# An antibody Fv against a DUF424 family protein

The target is a DUF424 family protein from Thermoplasmata, whose residues appear without a prefix: MSGTFYFKEHKHPKETLFAICDSEILGETFRDGDIRITVEESFYGGDLIEEVDLRSVIGSFTIINIVGNRAVDLAIEEGIIDPECVIVIGGVKHAQAVTL

The starting Fv, with heavy (H:) and light (L:) chains each numbered sequentially, is: VH: DVQLQESGPSLVKPSQTLSLTCSVTGDSILFGNESWIRKFPGNRLEYMGYVLIGIGPIYNPSLKSRISITRDTSKNQYYLDLNSVTTEDTATYYCANLYPLYWGQGTLVTVSA VL: DIVLTQSPATLSVTPGNSVSLSCRASQSVGKNLHWYQQKSHESPRLLIKFASKLASGIPSRFSGSGSGTDFTLSINSVETEDFGMYFCQQDRNLTNTFGGGTKLEIK

Here is the predicted structure of the unmutated complex.
Amino acid sequence: MSGTFYFKEHKHPKETLFAICDSEILGETFRDGDIRITVEESFYGGDLIEEVDLRSVIGSFTIINIVGNRAVDLAIEEGIIDPECVIVIGGVKHAQAVTL
Amino acid sequence: DVQLQESGPSLVKPSQTLSLTCSVTGDSILFGNESWIRKFPGNRLEYMGYVLIGIGPIYNPSLKSRISITRDTSKNQYYLDLNSVTTEDTATYYCANLYPLYWGQGTLVTVSA
Amino acid sequence: DIVLTQSPATLSVTPGNSVSLSCRASQSVGKNLHWYQQKSHESPRLLIKFASKLASGIPSRFSGSGSGTDFTLSINSVETEDFGMYFCQQDRNLTNTFGGGTKLEIK
Repeated sequence: MSGTFYFKEHKHPKETLFAICDSEILGETFRDGDIRITVEESFYGGDLIEEVDLRSVIGSFTIINIVGNRAVDLAIEEGIIDPECVIVIGGVKHAQAVTL
Repeated sequence: DVQLQESGPSLVKPSQTLSLTCSVTGDSILFGNESWIRKFPGNRLEYMGYVLIGIGPIYNPSLKSRISITRDTSKNQYYLDLNSVTTEDTATYYCANLYPLYWGQGTLVTVSA
Repeated sequence: DIVLTQSPATLSVTPGNSVSLSCRASQSVGKNLHWYQQKSHESPRLLIKFASKLASGIPSRFSGSGSGTDFTLSINSVETEDFGMYFCQQDRNLTNTFGGGTKLEIK
């Protein structure tokens, strides 16, 4: 599976948070009843990168926050996200992990 | 490192709005599910709601008409407003983050006339 | 809503013995199930995340297992500081819920 993703590093003194989304969904809102997800540019809107580059950096985080079916599936393939821990909102996969 | 602290009134009258503040110090984790949870007398926990990064607030359906969770990232704070309280809202209120991993110390709020 | 049923409600144990606490979900939560300990006058403390992963700083005598609807928290060789309340919590469908708790007390 190939394609592009937005990748943003939120670096803080004692933690590194990676925010990742499928490139095509940045700025969009997905709904499941009264629950919605907005893929906010301020949080996810970082570098536009190819899949191979994402695979090379995705393992170096304290917190990872991923939205998008392609991005979540990639993180599952990399062993970072357990597929049983994925949440779906309006047909869009979301997952989060913390490594300490 | 990261510490959460609740603040606000300890006594609220029925029909009023309960307003609480969570102040976060240390490294910022305001991007990790800013949550409010309460413990009733009798040790029952209720997840009231949270804000997930990039998502609007997600509320317990039993509270959805009365609850508001908001944040101010410039102050490193987030807030609970619970409208139209009754004595059944008497509880210890916690702010929390992540799964949650980080918890505040809790603040007892009593609702009585 | 997903209802989490914890059993037993109270578990009396002599220190040094091992115990298992049950949490059952009304529908599958996958591995989106976390365990907390709460002692008197303290905030809850995360023990196990994602069904089986030990949280940082938690003694290895705690362990978790299960997926889907049936989950177990095990404490090998209970110590006196382990007495208190234990809660499971799910976050599978964004409407997070807690179980009713199990009280672990000295026999």

All structures and binding changes here come from computed predictions of each variant's interface, not from measurements.

## CDR-H1 and CDR-H2

H:Phe31 rests against target His12, Leu17 and Phe43, and H:Ile53 also meets Phe43. Is predicted binding better after H:F31W and H:I53V, or not?

Not better; it is about unchanged, so the starting design remains the reference, the best design so far. The tryptophan keeps only His12, while the shorter valine still reaches Phe43. Both substitutions may be tolerated, or their effects may cancel.

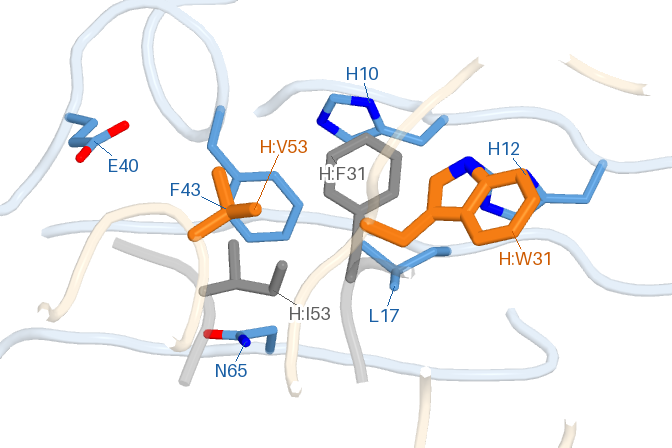
H:F31W and H:I53V near target His12, Leu17 and Phe43, with old side chains gray, new ones orange and target residues blue. Dashes in these pictures mark polar contacts in a single prediction; the text follows the consensus of the predictions, so the two can differ.

H:Gly32 has no lasting contact, and H:Ile55 lies against Ile37. True or false: the mutant with H:G32H and H:I55L would outperform the reference in predicted binding?

True, by a wide margin, and it becomes the reference. The pose shifts, settling H:Leu55 among Ile37, Val39, Tyr44, Val67 and His94, where it takes over H:Gly54's backbone hydrogen bond to Thr38. H:His32 only grazes Glu15 and Ile63. H:Asn33 now hydrogen-bonds to Gln96, as does the H:Ile53 backbone to Asn65, though L:Lys31 loses its salt bridge to Asp82. Leucine's shape probably suits this largely hydrophobic pocket, but neither substitution can take sole credit.

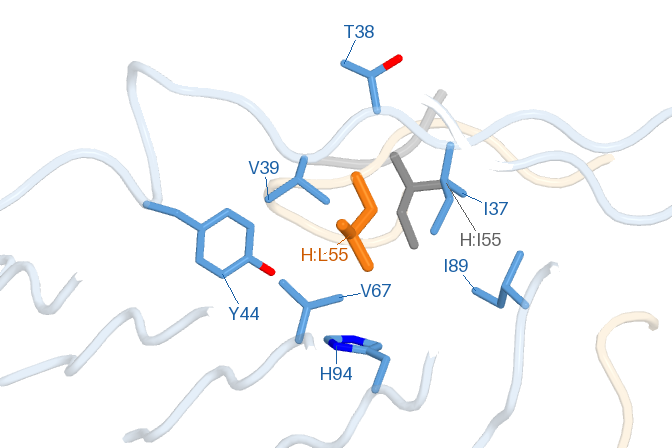
H:I55L among target Ile37, Val39, Tyr44, Val67 and His94.

H:Leu30 brushes Leu17 and Phe43. Is the H:L30F mutant expected to keep, gain or lose binding?

It is expected to keep it, and the reference stands. The ring reaches His10, His12 and Phe43, but the salt bridge from H:Arg71 to Glu40 disappears, perhaps offsetting the added packing.

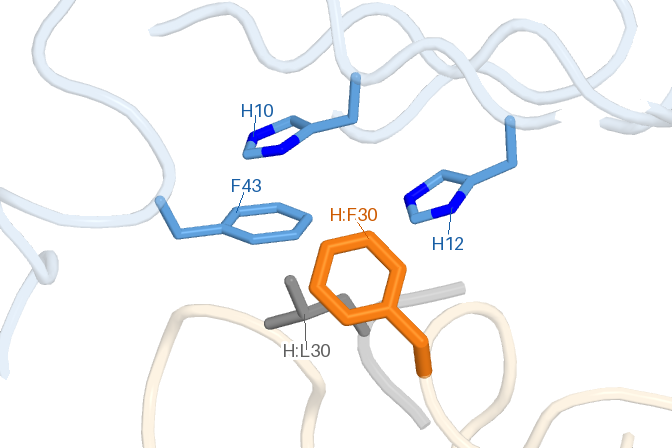
H:L30F beside target His10, His12 and Phe43.

H:Phe31 now contacts His12, Leu17 and Ile63, while H:Ile58 leans on Ile35. Is modelled binding better after H:F31W and H:I58K, or not?

No, it is far worse, and both are dropped. The mutant cannot be placed reliably on the target, so its contacts are unknown. Since an earlier mutant tolerates tryptophan, suspicion falls on a charge beside hydrophobic Ile35, although the larger ring may also fit the shifted pose poorly.

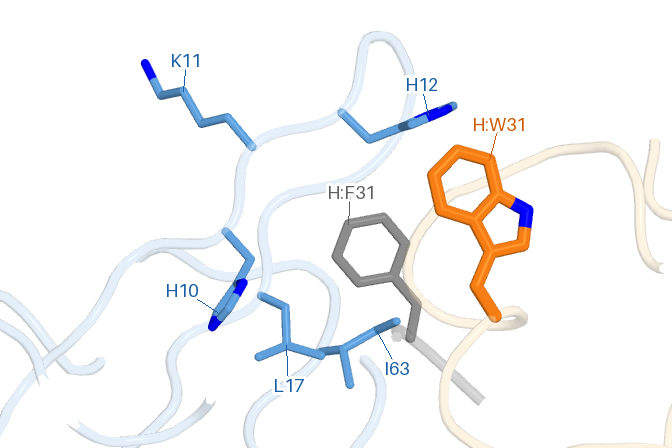
H:F31W, laid onto the earlier design's pose, near target His12, Leu17 and Ile63.

## The interface edges at target Glu84 and His12

L:Asn32 makes glancing contact with Glu84. True or false: L:N32D would beat the reference in predicted binding?

False, it would fall far short, so asparagine stays. No dependable pose emerges. Aspartate is nearly the same size, which points to repulsion between its negative charge and Glu84.

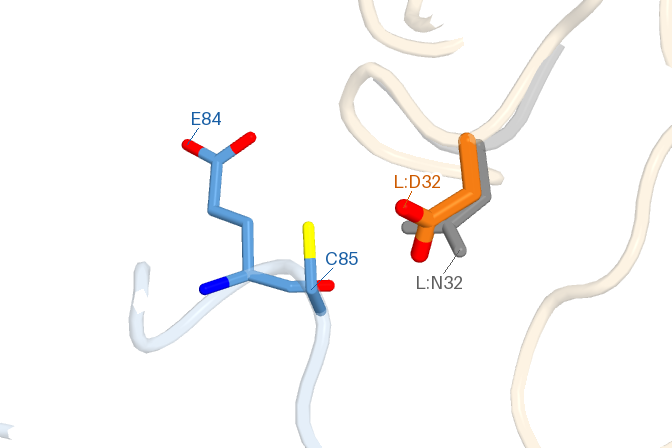
L:N32D, laid onto the earlier design's pose, near target Glu84 and Cys85.

H:Ser28 just reaches His12. Should we expect H:S28Y to keep, gain or lose binding?

A gain is predicted, and this mutant becomes the reference. Tyrosine lies against His12, probably offering the imidazole a broad aromatic surface that serine lacks.

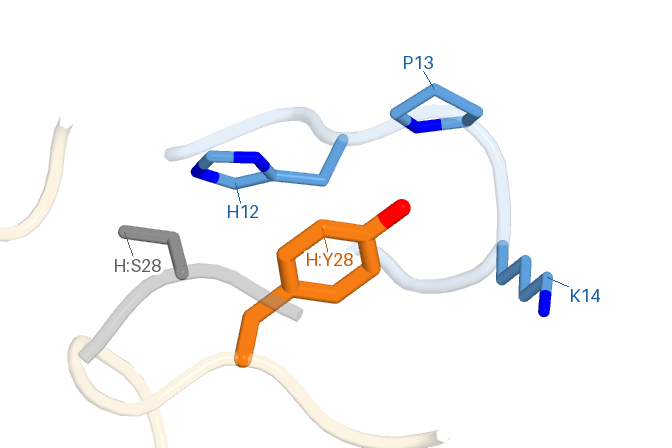
H:S28Y beside target His12, Pro13 and Lys14.

## The hydrophobic patches and their margins

H:Phe31 sits among His10, His12, Glu15, Leu17 and Ile63, and H:Leu52 meets Ile87. Do H:F31Y and H:L52V improve predicted binding, or not?

They make it much worse, and the reference is kept. In a shifted pose, tyrosine contacts His10, His12 and Phe43 but leaves Glu15, Leu17 and Ile63. Valine makes no stable contact, and H:Leu55 loses Val67. Either the added hydroxyl or the shortened side chain could be disturbing the hydrophobic fit.

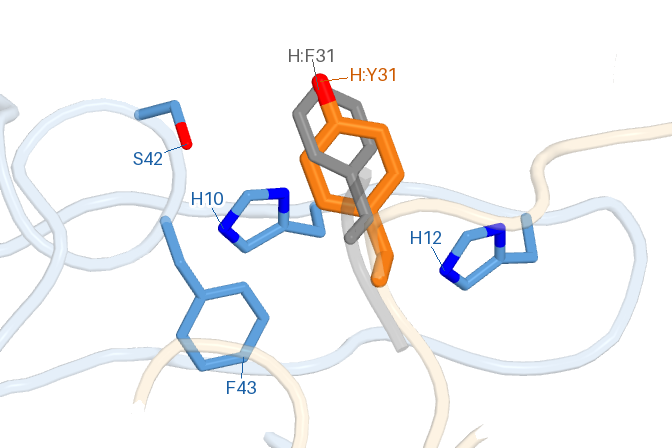
H:F31Y near target His10, His12 and Phe43, with the old binder laid onto the new pose.

H:Phe31 has those same five neighbors, and L:Leu94 touches Asp32, Ile35 and Ile89. True or false: H:F31L with L:L94M would outdo the reference in modelled binding?

False, it would do far worse, and neither is retained. H:Leu31 holds His12, Leu17 and Ile63 but loses His10 and Glu15, while L:Met94 meets Ile35, Ile87 and Ile89. H:Tyr28 and H:Leu30 also lose their packing, suggesting that the phenyl ring helps seat CDR-H1, though methionine may share the blame.

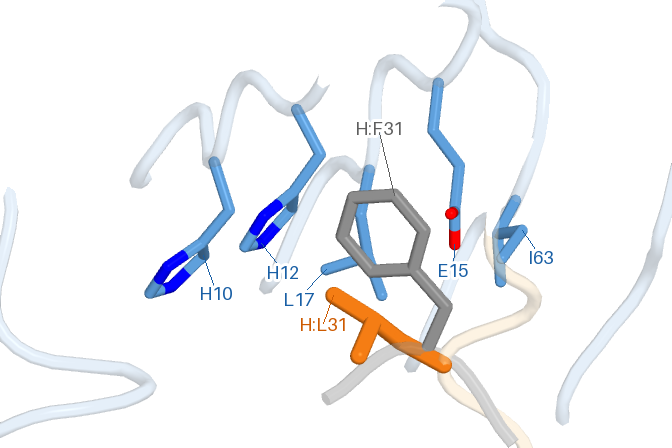
H:F31L near target His10, His12, Glu15, Leu17 and Ile63.

H:Leu52 rests on Ile87, and H:Pro57 skims Arg36. Is a mutant with H:L52A and H:P57R expected to keep, gain or lose binding?

A large loss is expected, so it is set aside. Its pose is too uncertain to read. Alanine may be too short for Ile87, while arginine removes proline's backbone constraint and could repel Arg36.

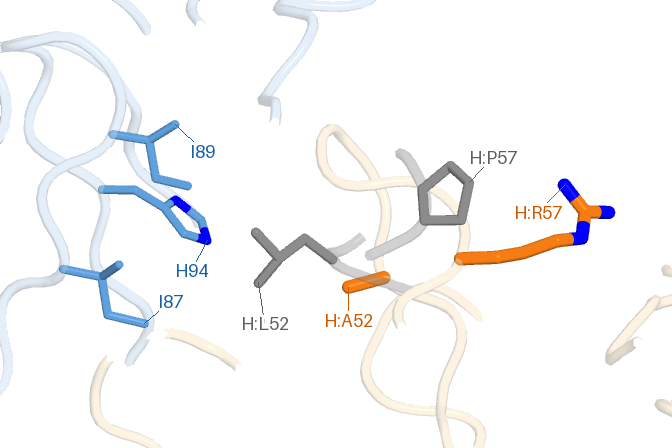
H:L52A and H:P57R with target Ile87, Ile89 and His94.

H:Tyr28 lies against His12, and H:Gly56 lightly touches Glu40. Is computed binding better after H:Y28W and H:G56L, or not?

No, it is far worse, and the reference holds. No trustworthy placement is found. CDR-H2 may need glycine's small size and flexibility next to H:Leu55, or tryptophan may be too bulky beside His12.

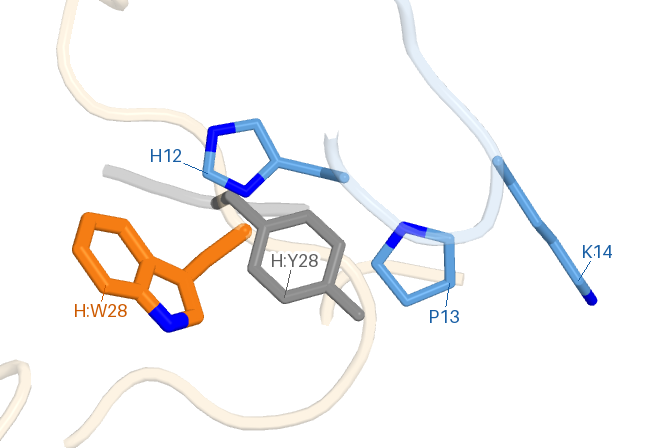
H:Y28W with target His12, Pro13 and Lys14.

L:Lys31 grazes Glu84, and L:Thr95 grazes Ile35. True or false: L:K31V with L:T95L would surpass the reference in predicted binding?

False, it would underperform, and it is not carried forward. L:Val31 has no lasting contact, and L:Leu95 still only brushes Ile35. H:Leu30 loses Phe43, and H:Phe31 loses His12. Removing a positive charge near Glu84 may matter, but the local contacts do not explain these heavy-chain changes.

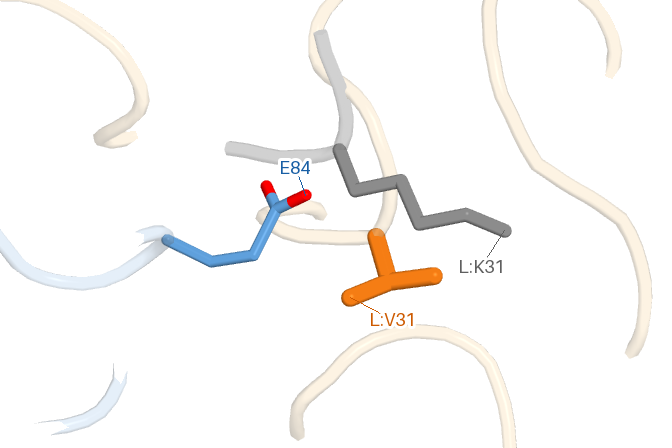
L:K31V near target Glu84.

H:Leu30 and H:Ile53 both contact Phe43, and the H:Ile53 backbone hydrogen-bonds to Asn65. Would H:L30Y with H:I53E be expected to keep, gain or lose binding?

It is predicted to lose a great deal, and both are discarded. Tyrosine meets His12 instead of Phe43, while H:Phe31 loses His10 and His12. Glutamate retains both of isoleucine's contacts. Tyrosine may be displacing its neighbor, and a carboxylate is probably a poor partner for Phe43.

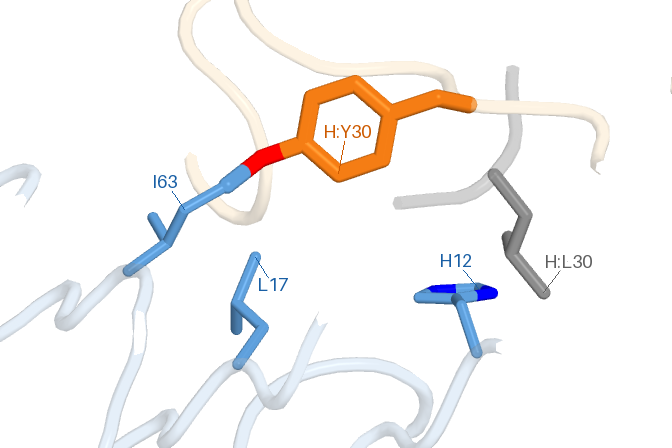
H:L30Y near target His12, Leu17 and Ile63, with the old binder laid onto the new pose.

H:His32 sits against Ile63. Is predicted binding better after H:H32L, or not?

No, it is much worse, so histidine stays. Leucine still meets Ile63, but despite new contacts elsewhere, H:Leu30 loses Phe43 and H:Phe31 loses His10. Hydrophobic contact alone seems insufficient here: a flat, polar ring may better suit a site bordered by Glu15 and Gln96.

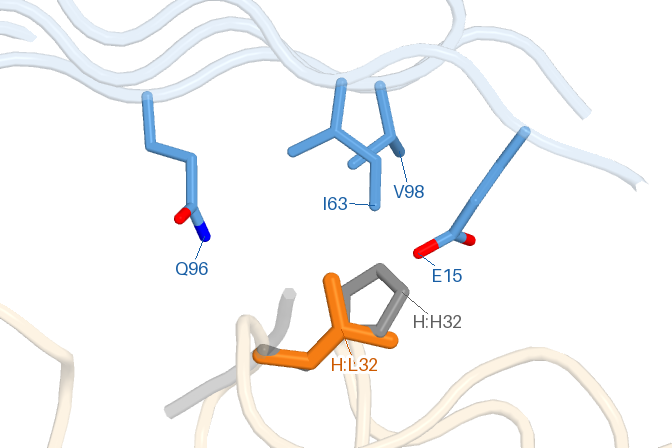
H:H32L among target Glu15, Ile63, Gln96 and Val98.

## CDR-H2 and the CDR3 loops

H:Ile58 and L:Leu94 both contact Ile35, and the leucine also reaches Asp32 and Ile89. True or false: H:I58Y with L:L94K would outperform the reference in modelled binding?

False, it would trail far behind, leaving the reference in place. The pose moves, and neither new side chain holds a contact. This isoleucine-rich patch probably prefers aliphatic partners to a bulky phenol or a charge, though the two effects cannot be separated.

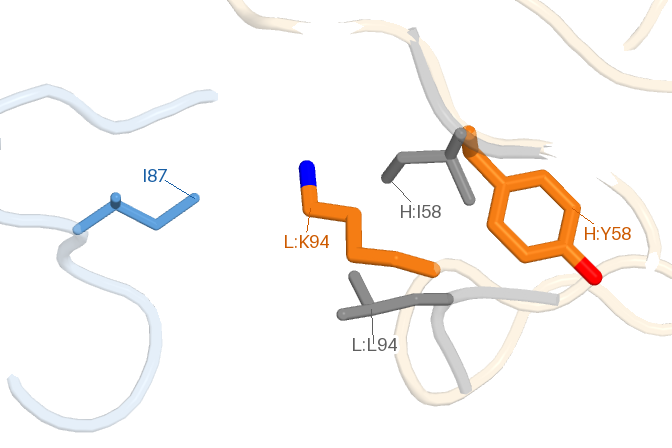
L:L94K and H:I58Y near target Ile87, with the old binder laid onto the new pose.

H:Ile53 engages Phe43 and Asn65, whereas H:Leu98 has no stable partner. Is the mutant with H:I53V and H:L98R expected to keep, gain or lose binding?

It is expected to gain, and it becomes the reference. Valine preserves the Phe43 packing and the backbone bond to Asn65, and arginine just reaches Glu15. H:His32 gains a hydrogen bond to Glu15, and H:Leu52 adds His94. A positive charge near Glu15 plausibly helps, but neither substitution is tested alone.

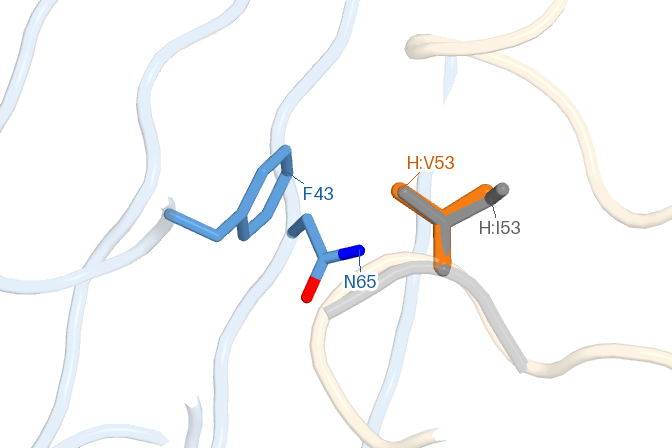
H:I53V beside target Phe43 and Asn65.

## The whole interface

The best design carries H:S28Y, H:G32H, H:I53V, H:I55L and H:L98R. Its interface is confidently modelled, and its predicted binding is far better than the starting design's.

Its sequence is: VH: DVQLQESGPSLVKPSQTLSLTCSVTGDYILFHNESWIRKFPGNRLEYMGYVLVGLGPIYNPSLKSRISITRDTSKNQYYLDLNSVTTEDTATYYCANRYPLYWGQGTLVTVSA VL: DIVLTQSPATLSVTPGNSVSLSCRASQSVGKNLHWYQQKSHESPRLLIKFASKLASGIPSRFSGSGSGTDFTLSINSVETEDFGMYFCQQDRNLTNTFGGGTKLEIK

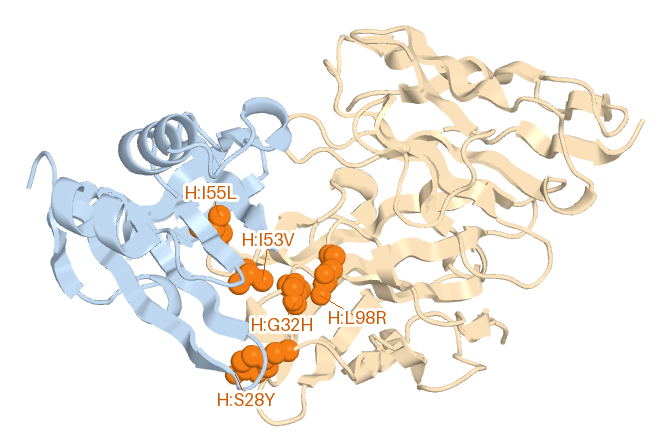
The final complex, with the target pale blue, the binder pale orange and side chains that differ from the start as orange spheres.

What does this target want from a binder? The predictions favor aliphatic side chains along CDR-H2. H:Leu55 fills the pocket around Val39, Tyr44 and Val67, H:Leu52 meets Ile87, and H:Ile58 joins L:Leu94 at Ile35. Valine or isoleucine at H:53 covers Phe43, while the loop's backbone hydrogen-bonds to Thr38, Glu40 and Asn65.

In CDR-H1 they favor particular rings: H:Tyr28 against His12, H:Phe31 beside Leu17 and Ile63, and H:His32 between Glu15 and Ile63. Single substitutions support the tyrosine and histidine, whereas the case for phenylalanine, like that for the CDR-H2 side chains, rests on paired ones. H:30 accepts leucine or phenylalanine.

Positive charge appears to suit the acidic edges, where L:Lys53 forms salt bridges with Asp82 and Glu84, and H:Arg98 approaches Glu15. The predictions argue against aspartate beside Glu84 and leucine at H:32. Less certainly, they also discourage charges on the hydrophobic patches, shortening H:Leu52, and replacing H:Gly56 or H:Pro57.